The starting design is a nanobody directed at NrdI, the class Ib ribonucleoside-diphosphate reductase assembly flavoprotein from Bacilli.

Target sequence: MKIAYFSVTGQTRRFIKKLALPADEVYEIDPTGTFKEFDEPFVLITPTYEDNITEPVRDFLDTGANATYLKGIVGTGNRNFAQLFIFTARDLARDYQVPIIYAFEFNGTPKDVTNFKKAVKKLESQND

Starting nanobody: EVQLVESGGGVVQPGGSLRLSCAASGFWYPIPEMYWYRQAAGIERELIASIAKTGYADYVDSVKGRFTISRDNSENTMYLQMNSLRAEDTGLYYCAADTDDEDNTDDEGEYWGQGTLVTVSS

Here is the predicted structure of the unmutated complex.
Amino acid sequence: MKIAYFSVTGQTRRFIKKLALPADEVYEIDPTGTFKEFDEPFVLITPTYEDNITEPVRDFLDTGANATYLKGIVGTGNRNFAQLFIFTARDLARDYQVPIIYAFEFNGTPKDVTNFKKAVKKLESQND
Amino acid sequence: EVQLVESGGGVVQPGGSLRLSCAASGFWYPIPEMYWYRQAAGIERELIASIAKTGYADYVDSVKGRFTISRDNSENTMYLQMNSLRAEDTGLYYCAADTDDEDNTDDEGEYWGQGTLVTVSS
Repeated sequence: MKIAYFSVTGQTRRFIKKLALPADEVYEIDPTGTFKEFDEPFVLITPTYEDNITEPVRDFLDTGANATYLKGIVGTGNRNFAQLFIFTARDLARDYQVPIIYAFEFNGTPKDVTNFKKAVKKLESQND
Repeated sequence: EVQLVESGGGVVQPGGSLRLSCAASGFWYPIPEMYWYRQAAGIERELIASIAKTGYADYVDSVKGRFTISRDNSENTMYLQMNSLRAEDTGLYYCAADTDDEDNTDDEGEYWGQGTLVTVSS
């Protein structure tokens, strides 16, 4: 399963580095360049910020056929927001009609790395 | 020039203890975050513990309560105290460092050691 991610302060990027995946398995959404057009299934990891900051994620998903290849969303955030925890991921999951498969805080713990990988494997078995 | 060197691996009986060290050279500041990974034969590398320059540490459930990660910022050295060792802890243990700092992005890098072998056998 390929991974697309957005990172504002580097926290999400650090989580990606902890996964220790081959470079061709991951894609960073870069708002200053052309967006990748996926032709295979992927999951999205998104931080939680105001819509004007996370708008590049929507722009990426609306590029080419990316929305049709999106299979799940992972949200990062801060649990101190209580009911607003991972609201960016929740809004995207609603709008693009895909599940939230995992959530964690900041750059994630070693346990989050393990649980993320399990969530992706579960998602793969459900779509096959 | 940046270099990470692990040491302290060896052969130990189940229930035994080992202390691993990772010496990081070529840095003039405390490394933002350091990690221990392990890899058993035929299995992908697993992140097992992390520690921030503040001393804040996290673990996977399989080692929590048995392993303790620590660091000495003045020497840029990280340690892993491994207690109550089990056969499934056998593997190659890697030290890793991420120099990416939210306040300073000029020294963005991910660095790895060569690994130290831990064998738990009766």

Residues are numbered sequentially along each chain, not by an antibody scheme. Every structure and binding outcome here comes from computation, and none has been measured.

The nanobody sits against two patches of the target. On a basic helix, binder Glu33 forms a salt bridge with target Arg14, Asp98 with Arg14 and Lys17, and Asp100 with Lys17. Binder Tyr35 and Tyr37 meet target Lys18, while binder Glu102 hydrogen-bonds to Gln11. At the second patch, binder Leu47, Ser50, Asp58 and Val60 gather around target Pro110, and binder Asp61 pairs with Lys111. This design is the first baseline, the running best from which each mutant is made and against which it is judged.

What does p.Tyr35Asp do in CDR1?

Prediction: It is expected to reduce affinity. Tyr35 lies against target Lys18, where an aromatic ring can cover the lysine's hydrocarbon stem. Aspartate offers a complementary charge but much less surface, which may be the problem. The mutant cannot be placed reliably, so its contacts are unknown.

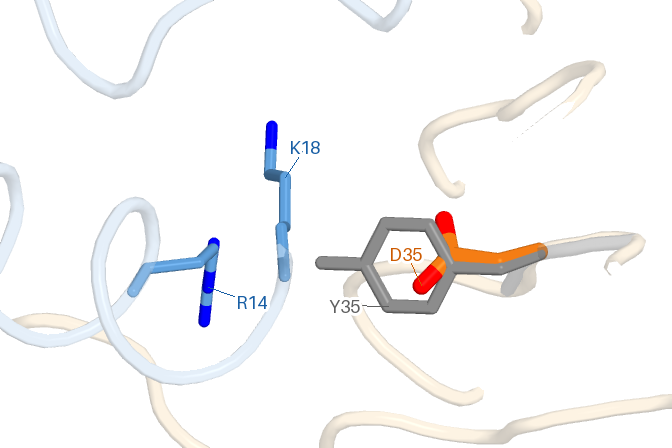
The p.Tyr35Asp mutant is overlaid on the baseline pose, with the old side chain gray, the new one orange, and target Arg14 and Lys18 blue. Only one of the repeated predictions is pictured each time, with dashes for its possible hydrogen bonds; some don't hold up in repeat predictions, and the text doesn't count them.

How does p.Asp58Met in CDR2 fare?

Prediction: Reduced affinity is expected. Asp58 rests against target Thr109 and Pro110, where a loop meets a helix. A long, nonpolar methionine may suit this corner less well than a short, polar residue, though no dependable model of the mutant complex shows this.

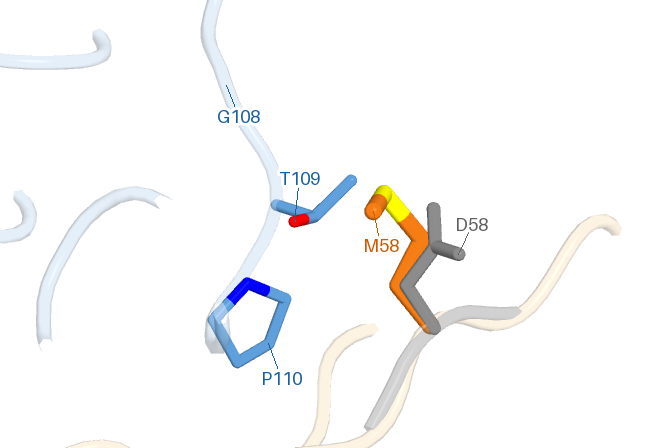
An overlay on the baseline pose shows p.Asp58Met beside target Gly108, Thr109 and Pro110.

What follows from p.Glu102Arg in CDR3?

Prediction: This mutation is expected to reduce affinity. Glu102 hydrogen-bonds to target Gln11, whereas the mutant's binding position is uncertain. Arginine plausibly brings unwelcome bulk and positive charge toward a helix that is already basic.

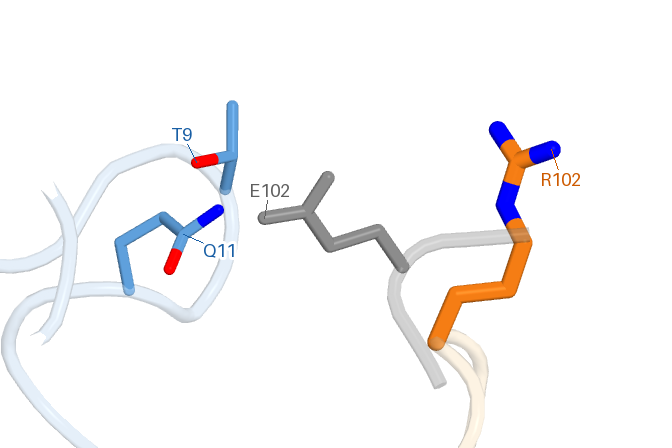
Target Thr9 and Gln11 appear with p.Glu102Arg, laid onto the baseline pose.

What is the effect of p.Glu33Tyr in CDR1?

Prediction: Affinity is expected to fall, leaving the starting design as the baseline. Neutral tyrosine cannot replace the salt bridge from Glu33 to target Arg14, and the mutant has no well-defined placement. That charge pair may matter in this particular sequence background.

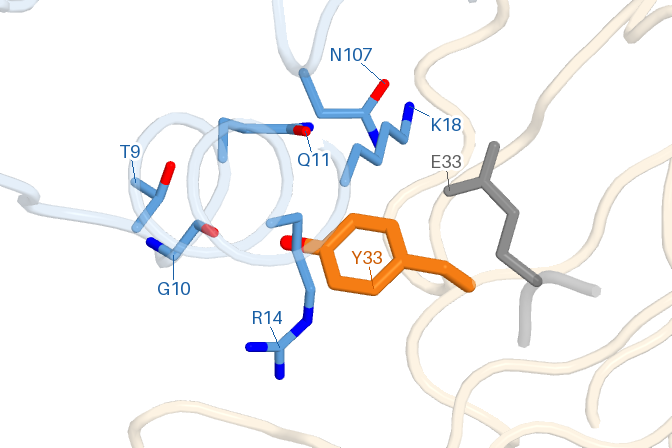
The p.Glu33Tyr site is shown with target residues including Gln11, Arg14, Lys18 and Asn107.

How does p.Glu108Gly in CDR3 compare?

Prediction: It is expected to enhance affinity greatly, and the mutant becomes the baseline. Neither glutamate nor glycine makes a lasting contact with the target here, but binder Glu33 now nestles against target Arg14. The effect therefore seems indirect. Glycine permits backbone angles that other residues resist, and removing a charge may ease repulsion within this very acidic loop.

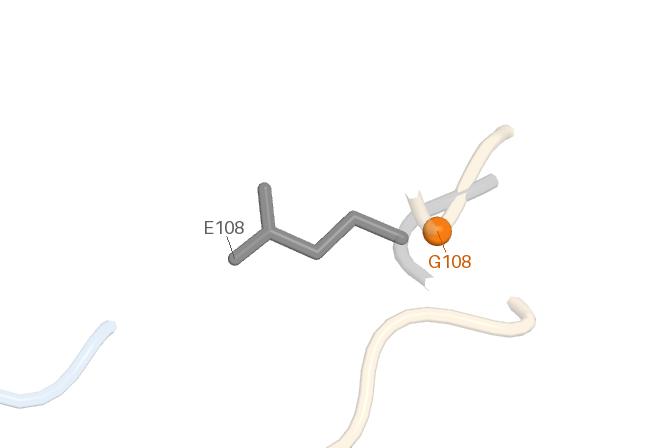
The p.Glu108Gly site has no target residue close enough to be drawn.

What happens with p.Asp107Pro, one residue earlier?

Prediction: A large reduction in affinity is expected. Asp107 has no consistent target partner, while proline grazes target Arg13 and Lys17, and binder Glu33 gains a salt bridge with target Lys18. These added contacts do not explain the loss.

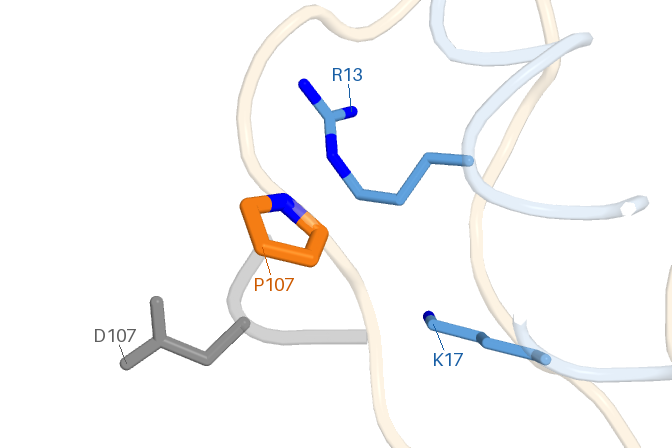
With the old binder laid onto the new pose, p.Asp107Pro appears near target Arg13 and Lys17.

What does p.Asp98Glu do in CDR3?

Prediction: The mutation is expected to reduce affinity. Asp98 bridges both Arg14 and Lys17 of the target, but glutamate keeps only Lys17. Binder Glu33 also loses its close fit against Arg14. Since the charge is unchanged, the extra methylene probably moves the carboxylate out of the spot where it can serve both partners.

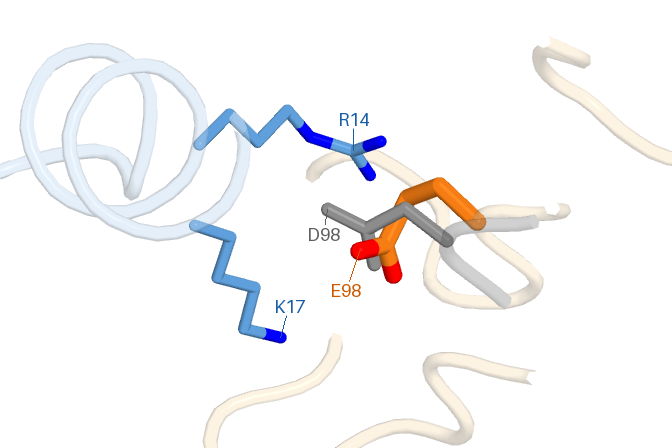
Target Arg14 and Lys17 are drawn beside p.Asp98Glu.

How does p.Lys53Ile in CDR2 affect binding?

Prediction: Affinity is expected to drop sharply. Lys53 has no persistent contact with the target, and the mutant cannot be positioned with confidence, so the contacts offer no explanation. A branched, hydrophobic residue might disturb the shape of CDR2.

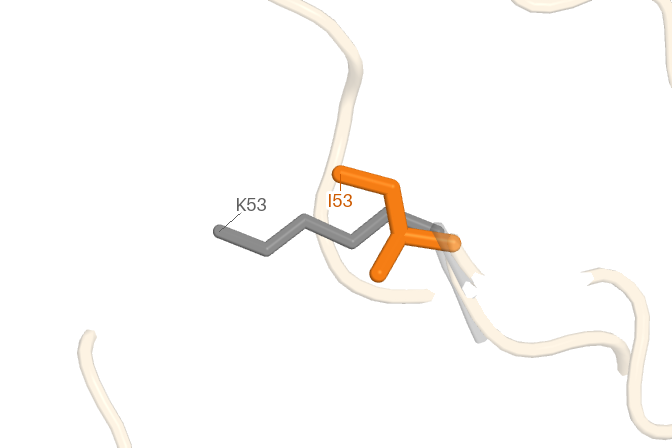
This view of p.Lys53Ile has no target residue within drawing range.

What about p.Ser50Met, also in CDR2?

Prediction: It is expected to reduce affinity substantially, so the baseline still carries only p.Glu108Gly. The small Ser50 fits against target Pro110 alongside several other binder residues. Methionine may overcrowd that cluster, although the mutant yields no trustworthy complex to inspect.

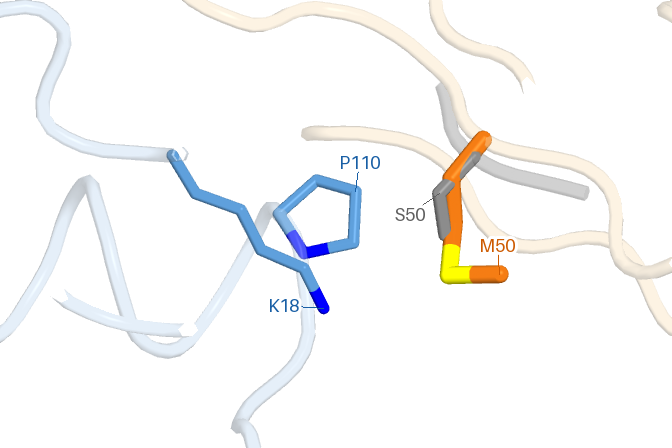
The p.Ser50Met mutation is shown with target Lys18 and Pro110.

What follows from p.Glu110Phe in the binder's CDR3?

Prediction: Greatly enhanced affinity is expected, and this mutation joins p.Glu108Gly in the baseline. Both the old glutamate and the new phenylalanine lie against target Lys17. The glutamate forms no salt bridge there, and binder Asp98 and Asp100 already pair with that lysine's charge. An aromatic face probably covers its hydrocarbon stem better and may add a cation–π attraction.

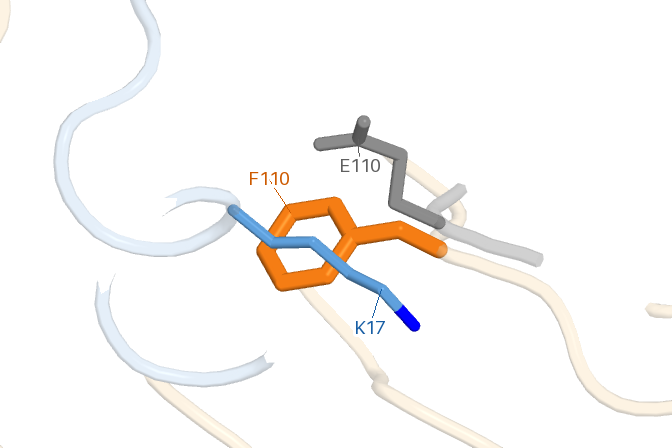
Target Lys17 is drawn next to p.Glu110Phe.

How does p.Phe110His fare at the same position?

Prediction: It is expected to reduce affinity, and phenylalanine stays. Histidine keeps the contact with target Lys17, but its ring is smaller and more polar. Together with the glutamate comparison, this suggests that the position rewards a broad hydrophobic surface.

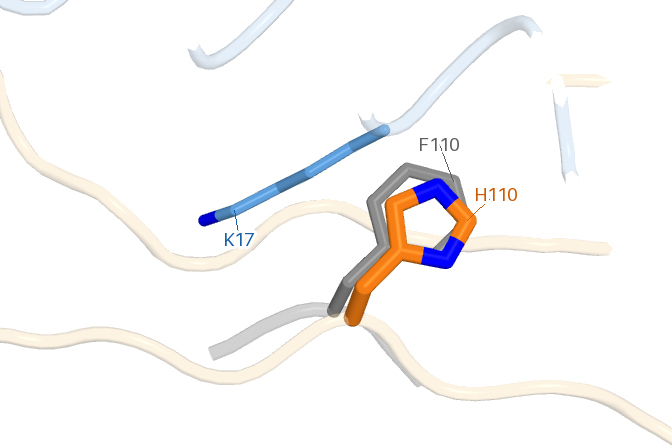
A close-up shows p.Phe110His with target Lys17.

What does p.Asp107Pro do now that the binder carries Phe110?

Prediction: Affinity is expected to stay about the same, and Asp107 is kept. The aspartate again lacks a stable target contact, and proline only brushes target Lys17. This mutation carries a heavy predicted cost when the binder has Glu110, so Phe110 appears to make the loop more tolerant, perhaps by anchoring it.

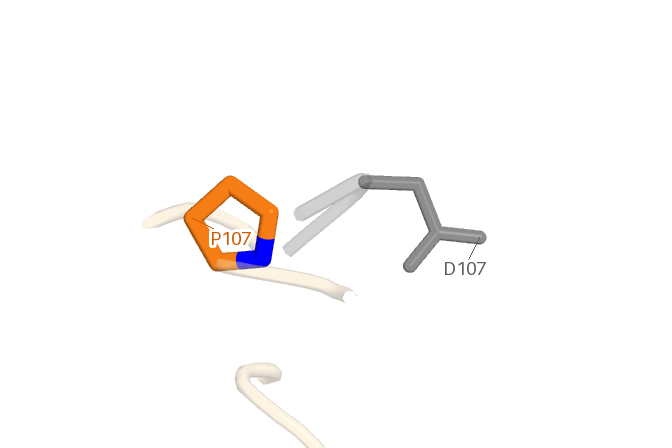
The old binder is laid onto the new pose for p.Asp107Pro, with no target residue near enough to draw.

What is the effect of p.Glu102Pro?

Prediction: Little change in affinity is expected, and the baseline holds. In this background Glu102 only skims target Thr9 and Gln11, and proline makes no regular contact at all. Such light contacts apparently contribute little.

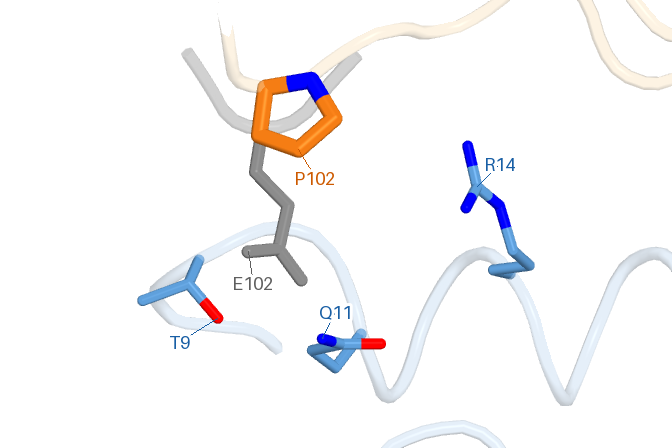
The p.Glu102Pro site appears with target Thr9, Gln11 and Arg14.

And what of p.Glu102Ser?

Prediction: Expected affinity is essentially unchanged, so Glu102 remains. Serine keeps a faint contact with target Thr9 and loses the one with Gln11. Like proline, it suggests that this baseline needs no acid here. The earlier arginine result may reflect that residue's size and positive charge, or the different background.

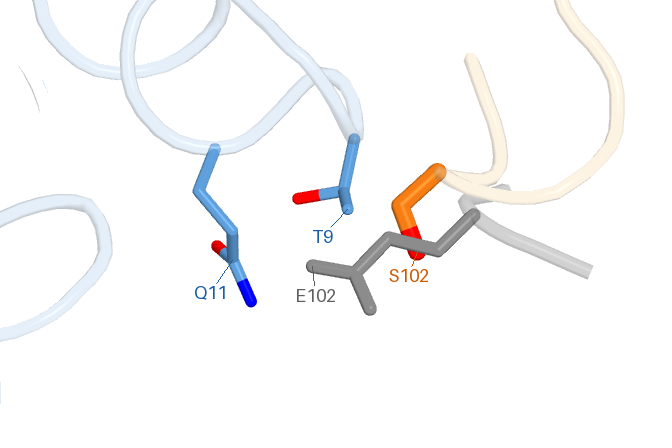
Target Thr9 and Gln11 are shown around p.Glu102Ser.

How does p.Glu33Tyr behave on the present baseline?

Prediction: It is expected to leave affinity roughly level and is not carried forward. Tyrosine lies against target Arg14, as Glu33 does, and adds a hydrogen bond to target Asn107 without a net benefit. Glu33 now provides surface contact instead of its original salt bridge, which may be why tyrosine can substitute here but not in the starting design.

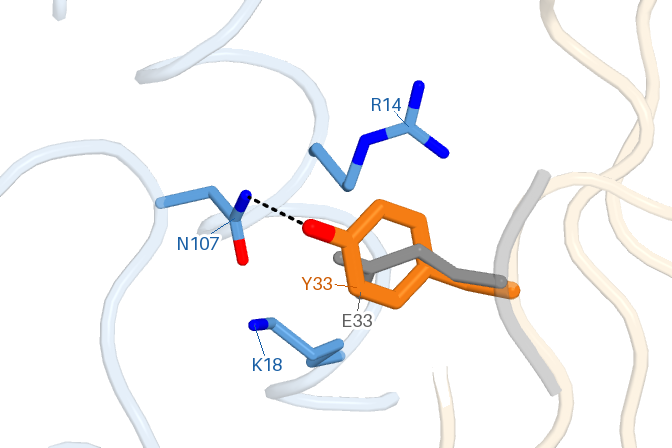
The p.Glu33Tyr mutation is drawn among target Arg14, Lys18 and Asn107.

What happens with p.Asp98Tyr?

Prediction: Reduced affinity is expected, and Asp98 stays. Tyrosine leans on target Arg14 but gives up the salt bridges to Arg14 and Lys17. Binder Glu33 also loses its fit against Arg14, and binder Asp100 loses both its backbone hydrogen bond to Arg14 and its salt bridge with Lys17. As the glutamate mutant also suggests, a short acid here seems to organize the neighboring contacts.

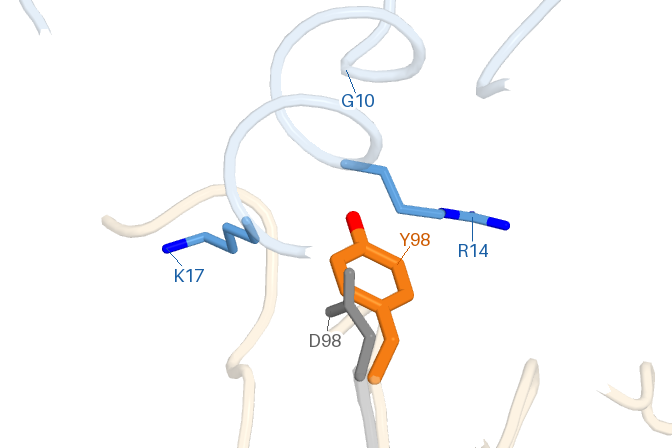
Target Gly10, Arg14 and Lys17 are shown with p.Asp98Tyr.

The best design overall combines p.Glu108Gly and p.Glu110Phe. Its interface is modelled with confidence, and its predicted binding is far better than that of the starting design.

Final nanobody: EVQLVESGGGVVQPGGSLRLSCAASGFWYPIPEMYWYRQAAGIERELIASIAKTGYADYVDSVKGRFTISRDNSENTMYLQMNSLRAEDTGLYYCAADTDDEDNTDDGGFYWGQGTLVTVSS

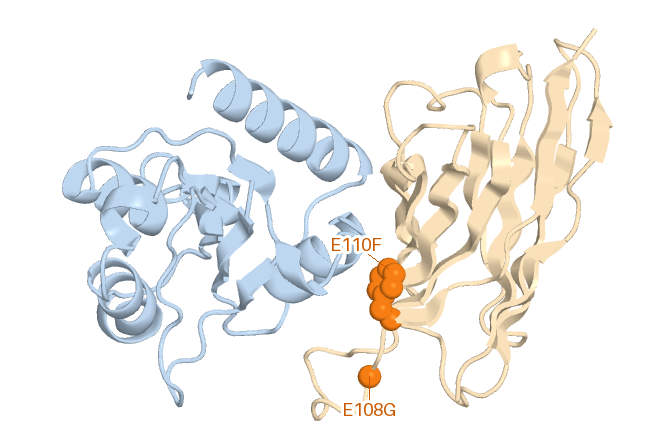
The whole final complex shows the target in pale blue and the binder in pale orange, with p.Glu108Gly and p.Glu110Phe as orange spheres.

Against this target, the predictions favor a binder that meets the basic helix with both well-placed acids and aromatic surface. Binder Asp98 pairs with target Arg14 and Lys17, supported by Asp100, while binder Phe110 covers Lys17 and Tyr35 covers Lys18. Glycine is preferred to glutamate at binder position 108, despite making no steady contact. Around target Pro110, the short, polar Ser50 and Asp58 are favored over methionine. Framework residues Tyr37, Leu47, Val60, Asp61 and Trp112 complete the modelled interface, though no mutant tests them.

The predictions argue against lengthening or replacing the acid at binder position 98, trading the rings at 35 and 110 for smaller polar groups, and placing isoleucine at 53 or arginine at 102. Tyrosine at 33, proline or serine at 102 and proline at 107 are tolerated once Gly108 and Phe110 are both present, but bring no expected gain.